Minibinder design against a bacterial MoaD/ThiS family protein

Target sequence: MESKHMVRLELYGMARHLVGAGDMRVPVAPDATVGALLREAARLAPALVGVVLEADGTPIAPNYVLLDGRGTAALDDPVSDGDRPCLFVLASGG

Starting binder sequence: SKLSKEEKERVENVIENLKKAISRVEDLLKIALEENKFFLRFLYKILSQNLDFAKNSKDEKKVYKAAQEMEYLLPSIQERFDEIKKEAKEAN

Structure prediction before any mutation:
């Protein structure tokens, strides 16, 4: 059984409001993707499900993850404990 | 449909707070460490787009919904702004 990495997922907008904290510490496998990170975040914080994330962790449009310094993340992008993923809830107007 | 007086006042308050947040991003970009500039430029784009939408859209219901979303976003970025400023000061 491999050790898990603790990734600090920063939360903005409604996501922060629903969780009640500015970030979550999410345990993931060393070779996890952003999709795996968000799936575990949805499991740990059910309040996000149906509002910010689907039950499987897929962001409900137009919400998305920003990998700080690298741009908007795709779900199959790798994520590591050195990254700073940010879950944004965007306004629908734009 | 038309917004109530109270709803219009909430939109105007959000417009003012968007202007303040954009100004703060501009100030922070002058001093921030390079590693924080991508986040700041990203926020500048998002905040500017929402300000333009709130001021220019004819669809009052969509403007109000966007304003409600900004009421959640704007407080959530302030701690990061404080951290970015603190990191810039500590590096000097």
């Amino acid at each position: 059984m491999e050790s898990k990495h603790m990734v600090r997922l920063e939360l903005y907008g409604m996501a922060r409001h629903l969780v009640g904290a500015g970030d979550m510490r999410v345990p993931v496998a060393p070779d996890a993707t952003v999709g795996a990170l968000l799936r575990e975040a949805a499991r740990l914080a059910p309040a996000l499900v149906g509002v910010v994330l689907e039950a499987d962790g897929t962001p409900i449009a137009p919400n998305y993850v920003l990998l700080d310094g690298r741009g908007t993340a795709a779900l199959d992008d790798p994520v590591s404990d050195g990254d700073r993923p940010c879950l944004f809830v965007l306004a629908s107007g734009g | 449909s038309k917004l109530s007086k109270e709803e219009k006042e909430r939109v105007e308050n959000v417009i003012e707070n968007l202007k303040k947040a954009i100004s703060r991003v501009e100030d922070l970009l002058k001093i921030a460490l390079e590693e924080n500039k991508f986040f700041l430029r990203f926020l500048y784009k998002i905040l500017s787009q929402n300000l333009d939408f709130a001021k220019n859209s004819k669809d009052e219901k969509k403007v109000y919904k966007a304003a409600q979303e900004m009421e959640y976003l704007l407080p959530s970025i302030q701690e990061r702004f404080d951290e970015i400023k603190k990191e810039a000061k500590e590096a000097n």

All structures and binding outcomes described here were computed, and only experiments could confirm them.

1. The first design introduced Q68K+P75E into helix 3 of the starting binder, the initial baseline. Q68 had no lasting contact with the target, and P75 only grazed target R16. The pair came out ahead in the prediction and became the baseline. K68 also made no steady contact, and E75 stayed at the fringe of R16, so the contacts did not explain the gain. Removing a proline may have stabilized the helix, but neither substitution was tested alone.

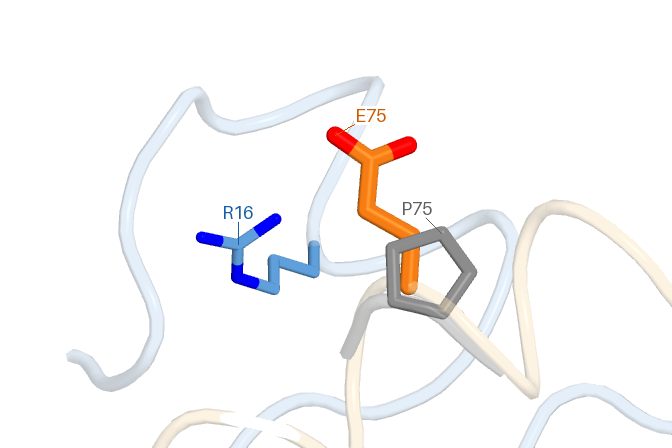
P75E beside target R16, with the old side chain in gray, the new one in orange and the target in blue. The close-ups each come from a single predicted structure, whose polar contacts are dashed; the description keeps to bonds found in a majority of the models.

2. F42L changed a helix 2 residue that had rested against target Y64, L66 and F88. In the prediction, this design fell far behind the baseline and was dropped. Leucine kept Y64 and L66 but no longer reached F88. Binder E69 gained contact with target M14, and binder E79 a salt bridge to target R16, but these apparently could not replace a broad aromatic ring across the hydrophobic patch.

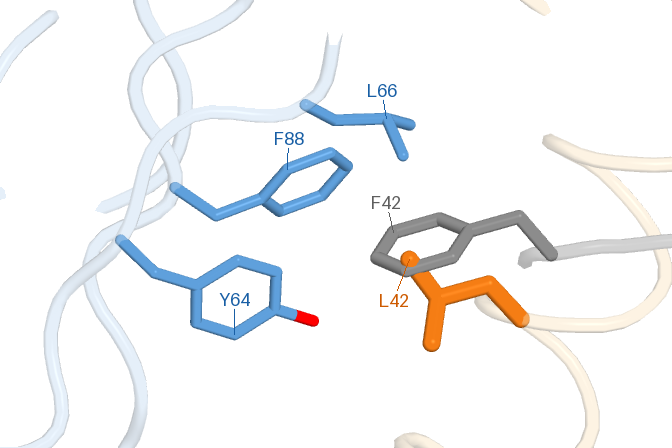
F42L with target Y64, L66 and F88.

3. S76L replaced a helix 3 serine that sat against target Y12 and R16 and hydrogen-bonded to the backbone of target G13. It came out far behind in the prediction, and serine stayed. The variant could not be placed reliably on the target, leaving its contacts unknown. Leucine has no hydroxyl for that hydrogen bond and may also have been too bulky so near the target backbone.

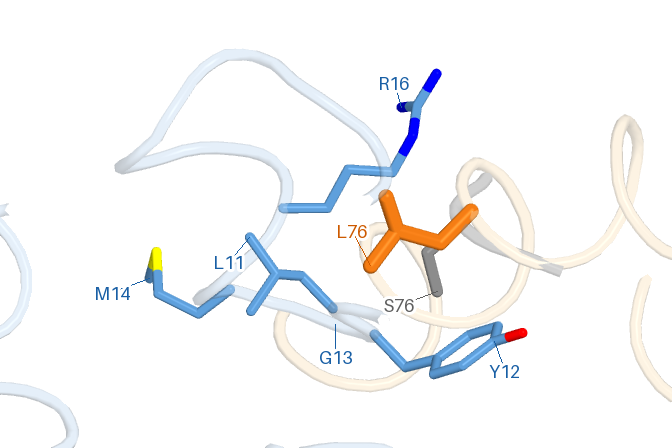
S76L laid onto the earlier design's pose, with target L11, Y12, G13, M14 and R16.

4. Binder L73, in helix 3, lay against target F88 and L90 before the substitution L73S. The prediction put this design far behind, so the baseline held. Serine only brushed target G13 and V89, and losses elsewhere included the contact of binder F38 with target L66 and the salt bridge from binder E83 to target R84. A small polar side chain probably left the hydrophobic surface around F88 poorly covered.

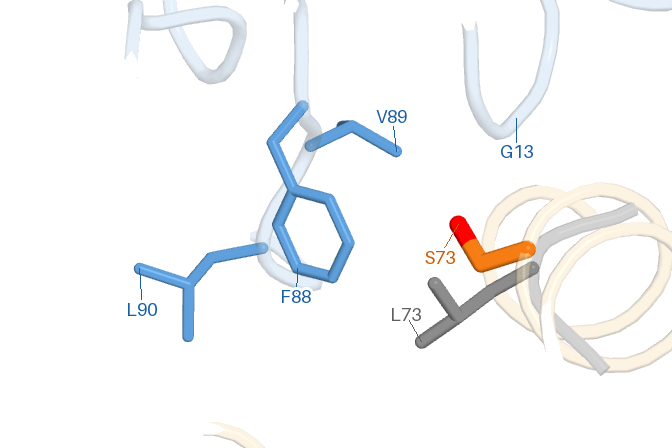
L73S with target G13, F88, V89 and L90.

5. E75L+S76R altered two neighbors in helix 3. E75 had been at the edge of target R16, while S76 touched target Y12 and R16 and bonded to the G13 backbone. The pair finished far behind the baseline in the prediction and was discarded. No dependable model of the complex emerged. Arginine might have been crowded in the serine's place or repelled by target R16, though its effect could not be separated from that of E75L.

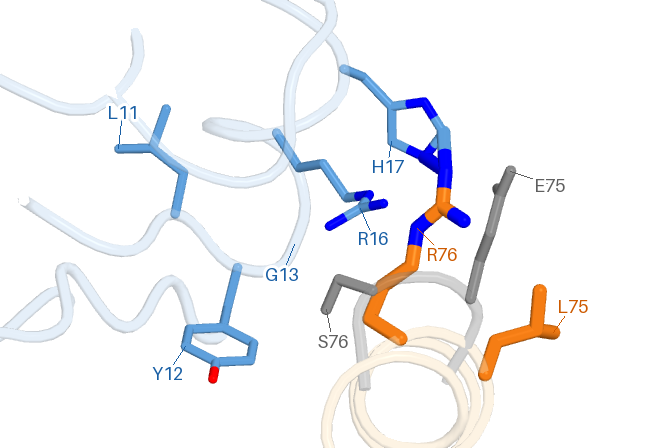
E75L+S76R with target L11, Y12, G13, R16 and H17.

6. E75L+S76A again replaced the glutamate near target R16 and the serine bonded to target G13. This design came out far behind in the prediction and was not kept. Its placement on the target was also uncertain. Alanine is small, so crowding could hardly account for all the designs at position 76. Their shared loss of the serine hydroxyl was a more consistent explanation, although E75L may have contributed here.

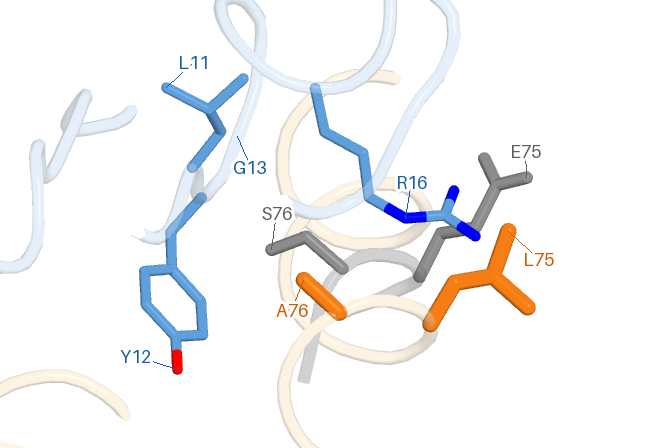
E75L+S76A with target L11, Y12, G13 and R16.

7. E69I+Y72I put two isoleucines into helix 3. E69 had contacted target A91 and hydrogen-bonded to the S92 backbone, while Y72 covered target G13, M14 and H17 and hydrogen-bonded to H17. The design landed far behind in the prediction, leaving the baseline unchanged. I69 only skimmed target M14 and V89 through A91. I72 kept the tyrosine's neighbors, but both hydrogen bonds were gone. Their loss, or the poorer fit of beta-branched side chains in a helix, may have mattered, and neither substitution could be singled out.

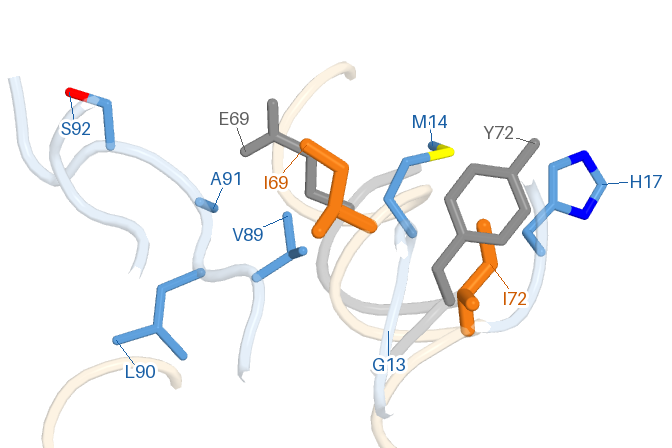
E69I+Y72I with target G13, M14, H17 and V89 through S92.

8. N36L+F38L modified helix 2, where N36 had no persistent target contact and F38 lay across target L66, D68, G69 and G71. The prediction placed the pair far behind, and it was set aside. L36 made no steady contact either, and L38 retained only a glancing touch on G69. Binder F39 also lost target F88. A flat ring probably suited this glycine-rich stretch better than a branched side chain, though F38L was not tested alone.

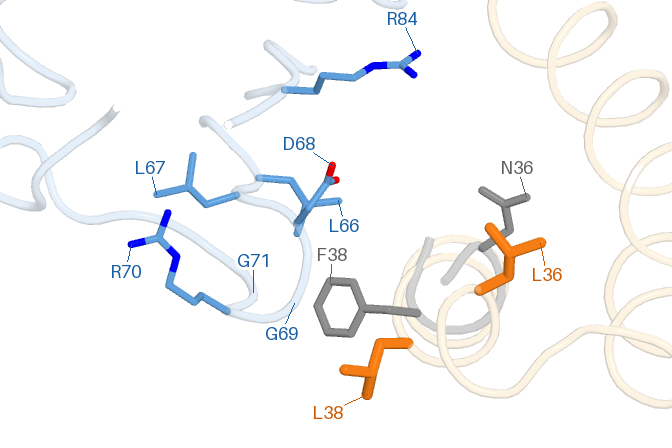
N36L+F38L with target L66 through G71 and R84.

9. F42M exchanged the binder ring spanning target Y64, L66 and F88 for a flexible hydrophobic chain. It came out far behind the baseline in the prediction, so phenylalanine remained. Methionine held only L66, and binder L73 lost target L90. As leucine had also missed F88, hydrophobicity alone seemed insufficient at position 42, and the width of the ring was probably important.

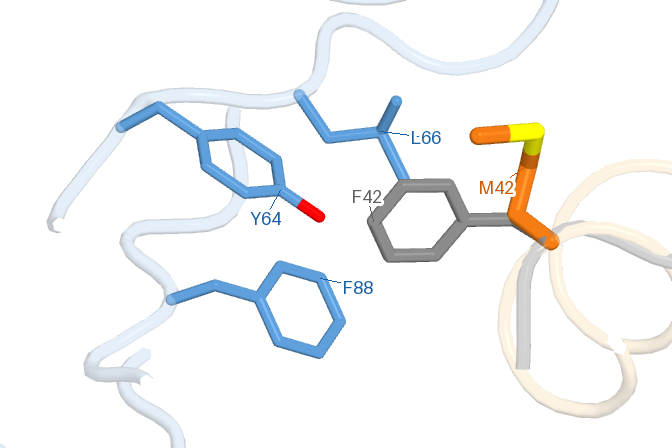
F42M with target Y64, L66 and F88.

10. I46V+F53R changed two helix 2 residues, with I46 touching target L90 and F53 touching target G93. This design came out behind in the prediction and was not carried forward. Valine still reached L90, while arginine traded the G93 contact for a hydrogen bond to the backbone of target S92. An exposed polar bond may not have repaid the reduced nonpolar surface, but either substitution could have been responsible.

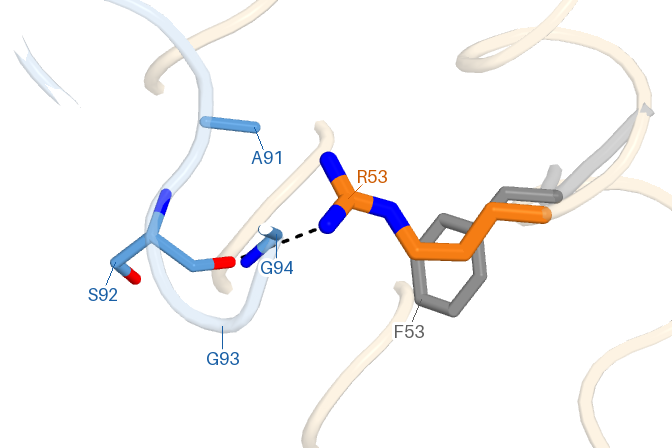
F53R with target A91, S92, G93 and G94.

11. F39Y added a hydroxyl to a helix 2 ring nestled among target Y12, L66 and F88. In the prediction it ended far behind, and the baseline stood. Tyrosine kept Y12 and F88 and formed a hydrogen bond to Y12, but lost L66. The hydroxyl may have shifted the ring, or cost more to remove from water than the new bond returned.

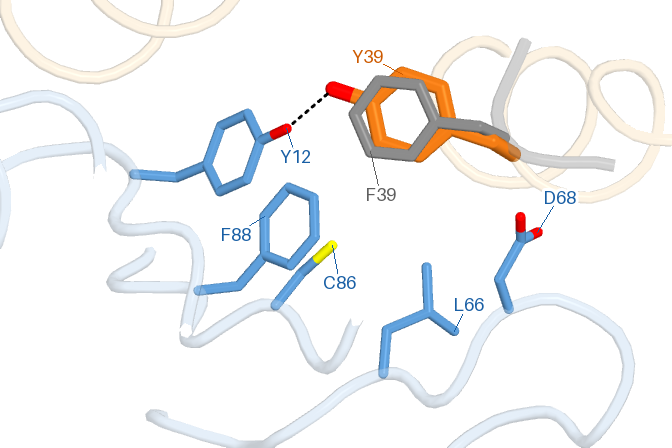
F39Y with target Y12, L66, D68, C86 and F88.

12. F38E+I77V replaced the helix 2 ring over target L66, D68, G69 and G71, and shortened a helix 3 residue touching target Y12. The pair fell behind in the prediction and was dropped. E38 touched G69 and hydrogen-bonded to the G69 and G71 backbones, while V77 kept Y12. Binder L73 lost target L90, and binder E83 lost its salt bridge to target R84. The backbone bonds may have partly made up for the missing ring, although the two substitutions were not separated.

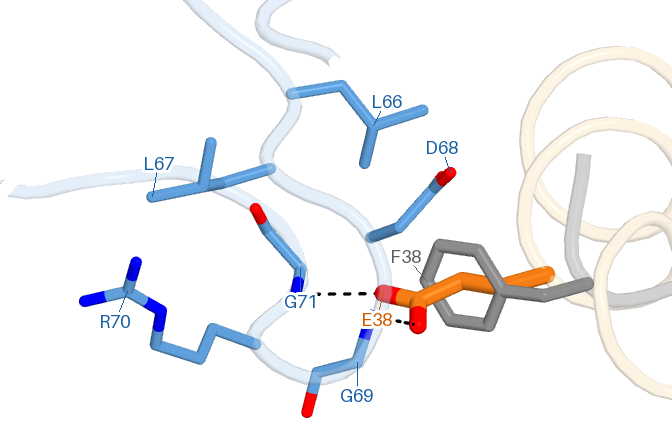
F38E with target L66 through G71.

13. A54L enlarged a helix 2 residue that had no steady contact with the target. The design came out ahead in the prediction and became the baseline, retaining Q68K+P75E. L54 did not engage the target either. Elsewhere, binder F38 gained target R70 and binder M70 lost target A91. These shifts gave no clear explanation, and leucine may have acted indirectly by adjusting the packing of the binder's own helices.

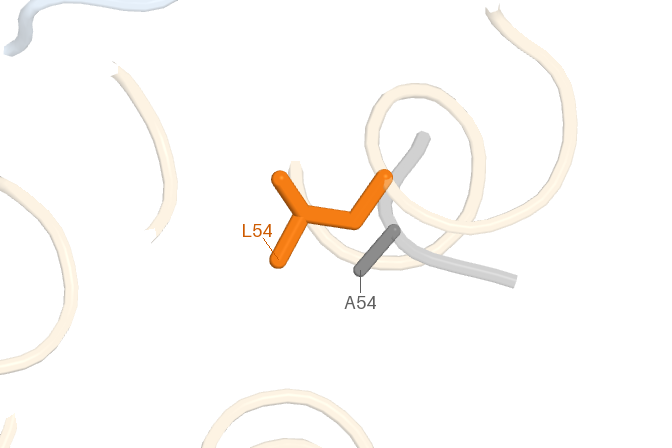
A54L, with no target residue close enough to be drawn.

14. I46F placed a ring in helix 2 where isoleucine now made only light contact with target Y64 and L90. The prediction left it far behind the baseline, and isoleucine was retained. F46 settled against L90, but binder F38 lost target D68 and R70, and binder F39 lost target L66. The larger side chain may have nudged the helix away from more valuable contacts.

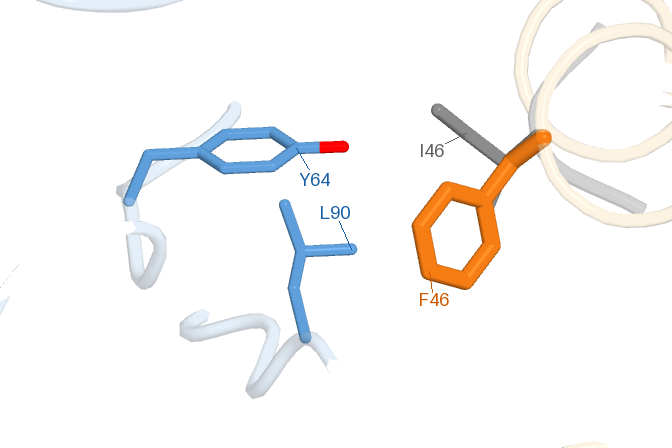
I46F with target Y64 and L90.

15. F39K+L73I involved both contact helices. F39 had touched target Y12, L66, D68 and F88, and L73 had rested on F88. The design came out behind in the prediction and was not adopted. K39 gave up the ring's packing for a salt bridge to target E10, close to the positive charge of target R84. I73 moved from F88 to target Y12, G13 and L90, and binder R80 rearranged, losing its salt bridge to target D68. Reduced coverage of F88 was a plausible cost, with the share of each substitution unknown.

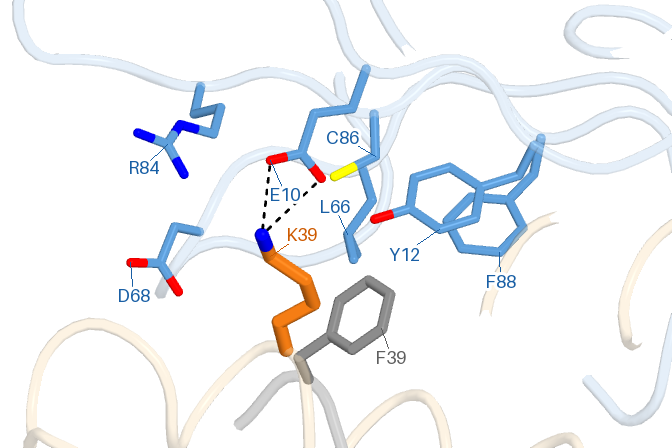
F39K with target E10, Y12, L66, D68, R84, C86 and F88.

16. F42L+I77Y changed the helix 2 residue against target Y64, L66 and F88 and the helix 3 residue against target Y12. It finished far behind in the prediction, and the baseline was kept. L42 again missed F88, while Y77 maintained the Y12 contact. Binder F38 and F39 both lost target D68, and F38 also lost R70. F42L alone had been far behind an earlier baseline, so it probably explained much of this result, leaving the effect of I77Y unresolved.

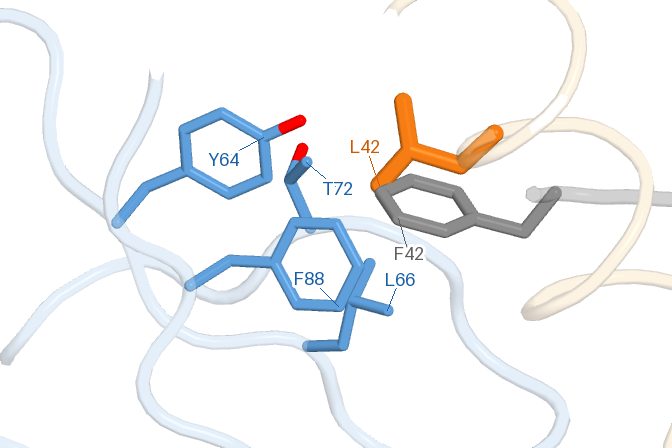
F42L with target Y64, L66, T72 and F88.

The best design overall was design 13, carrying A54L+Q68K+P75E. It came out far ahead of the starting binder in the prediction, with a confidently modelled interface.

Final binder sequence: SKLSKEEKERVENVIENLKKAISRVEDLLKIALEENKFFLRFLYKILSQNLDFLKNSKDEKKVYKAAKEMEYLLESIQERFDEIKKEAKEAN

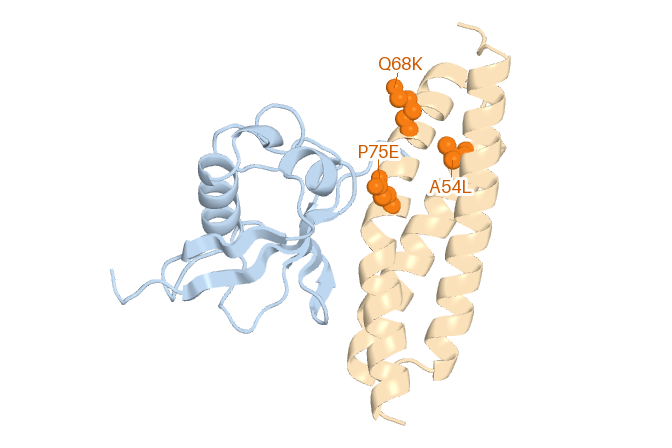
The whole final complex, with the target in pale blue, the binder in pale orange and the side chains of A54L+Q68K+P75E as orange spheres.

Against this target, the predictions favored three phenylalanines on binder helix 2: F38 over the glycine-rich stretch around target G69, F39 among target Y12, L66 and F88, and F42 across target Y64, L66 and F88. Binder L43 and L73 completed the hydrophobic cover of F88. On helix 3, they favored serine at position 76 bonded to the target G13 backbone and, on evidence from paired substitutions only, E69 by target A91, Y72 against target M14 and H17, and I77 on target Y12. Salt bridges from binder E79 to target R16 and from binder R80 to target E10 and D68 were present in the final model but were never tested directly.

The predictions argued against replacing the interface rings, even where a new hydrogen bond or salt bridge formed, and against removing the hydroxyl at binder position 76, making 73 small and polar, or putting a bulky ring at 46. The predicted gains came from keeping the main contact residues and changing positions with little or no target contact, with leucine at 54 and the combination of lysine at 68 and glutamate in place of proline at 75.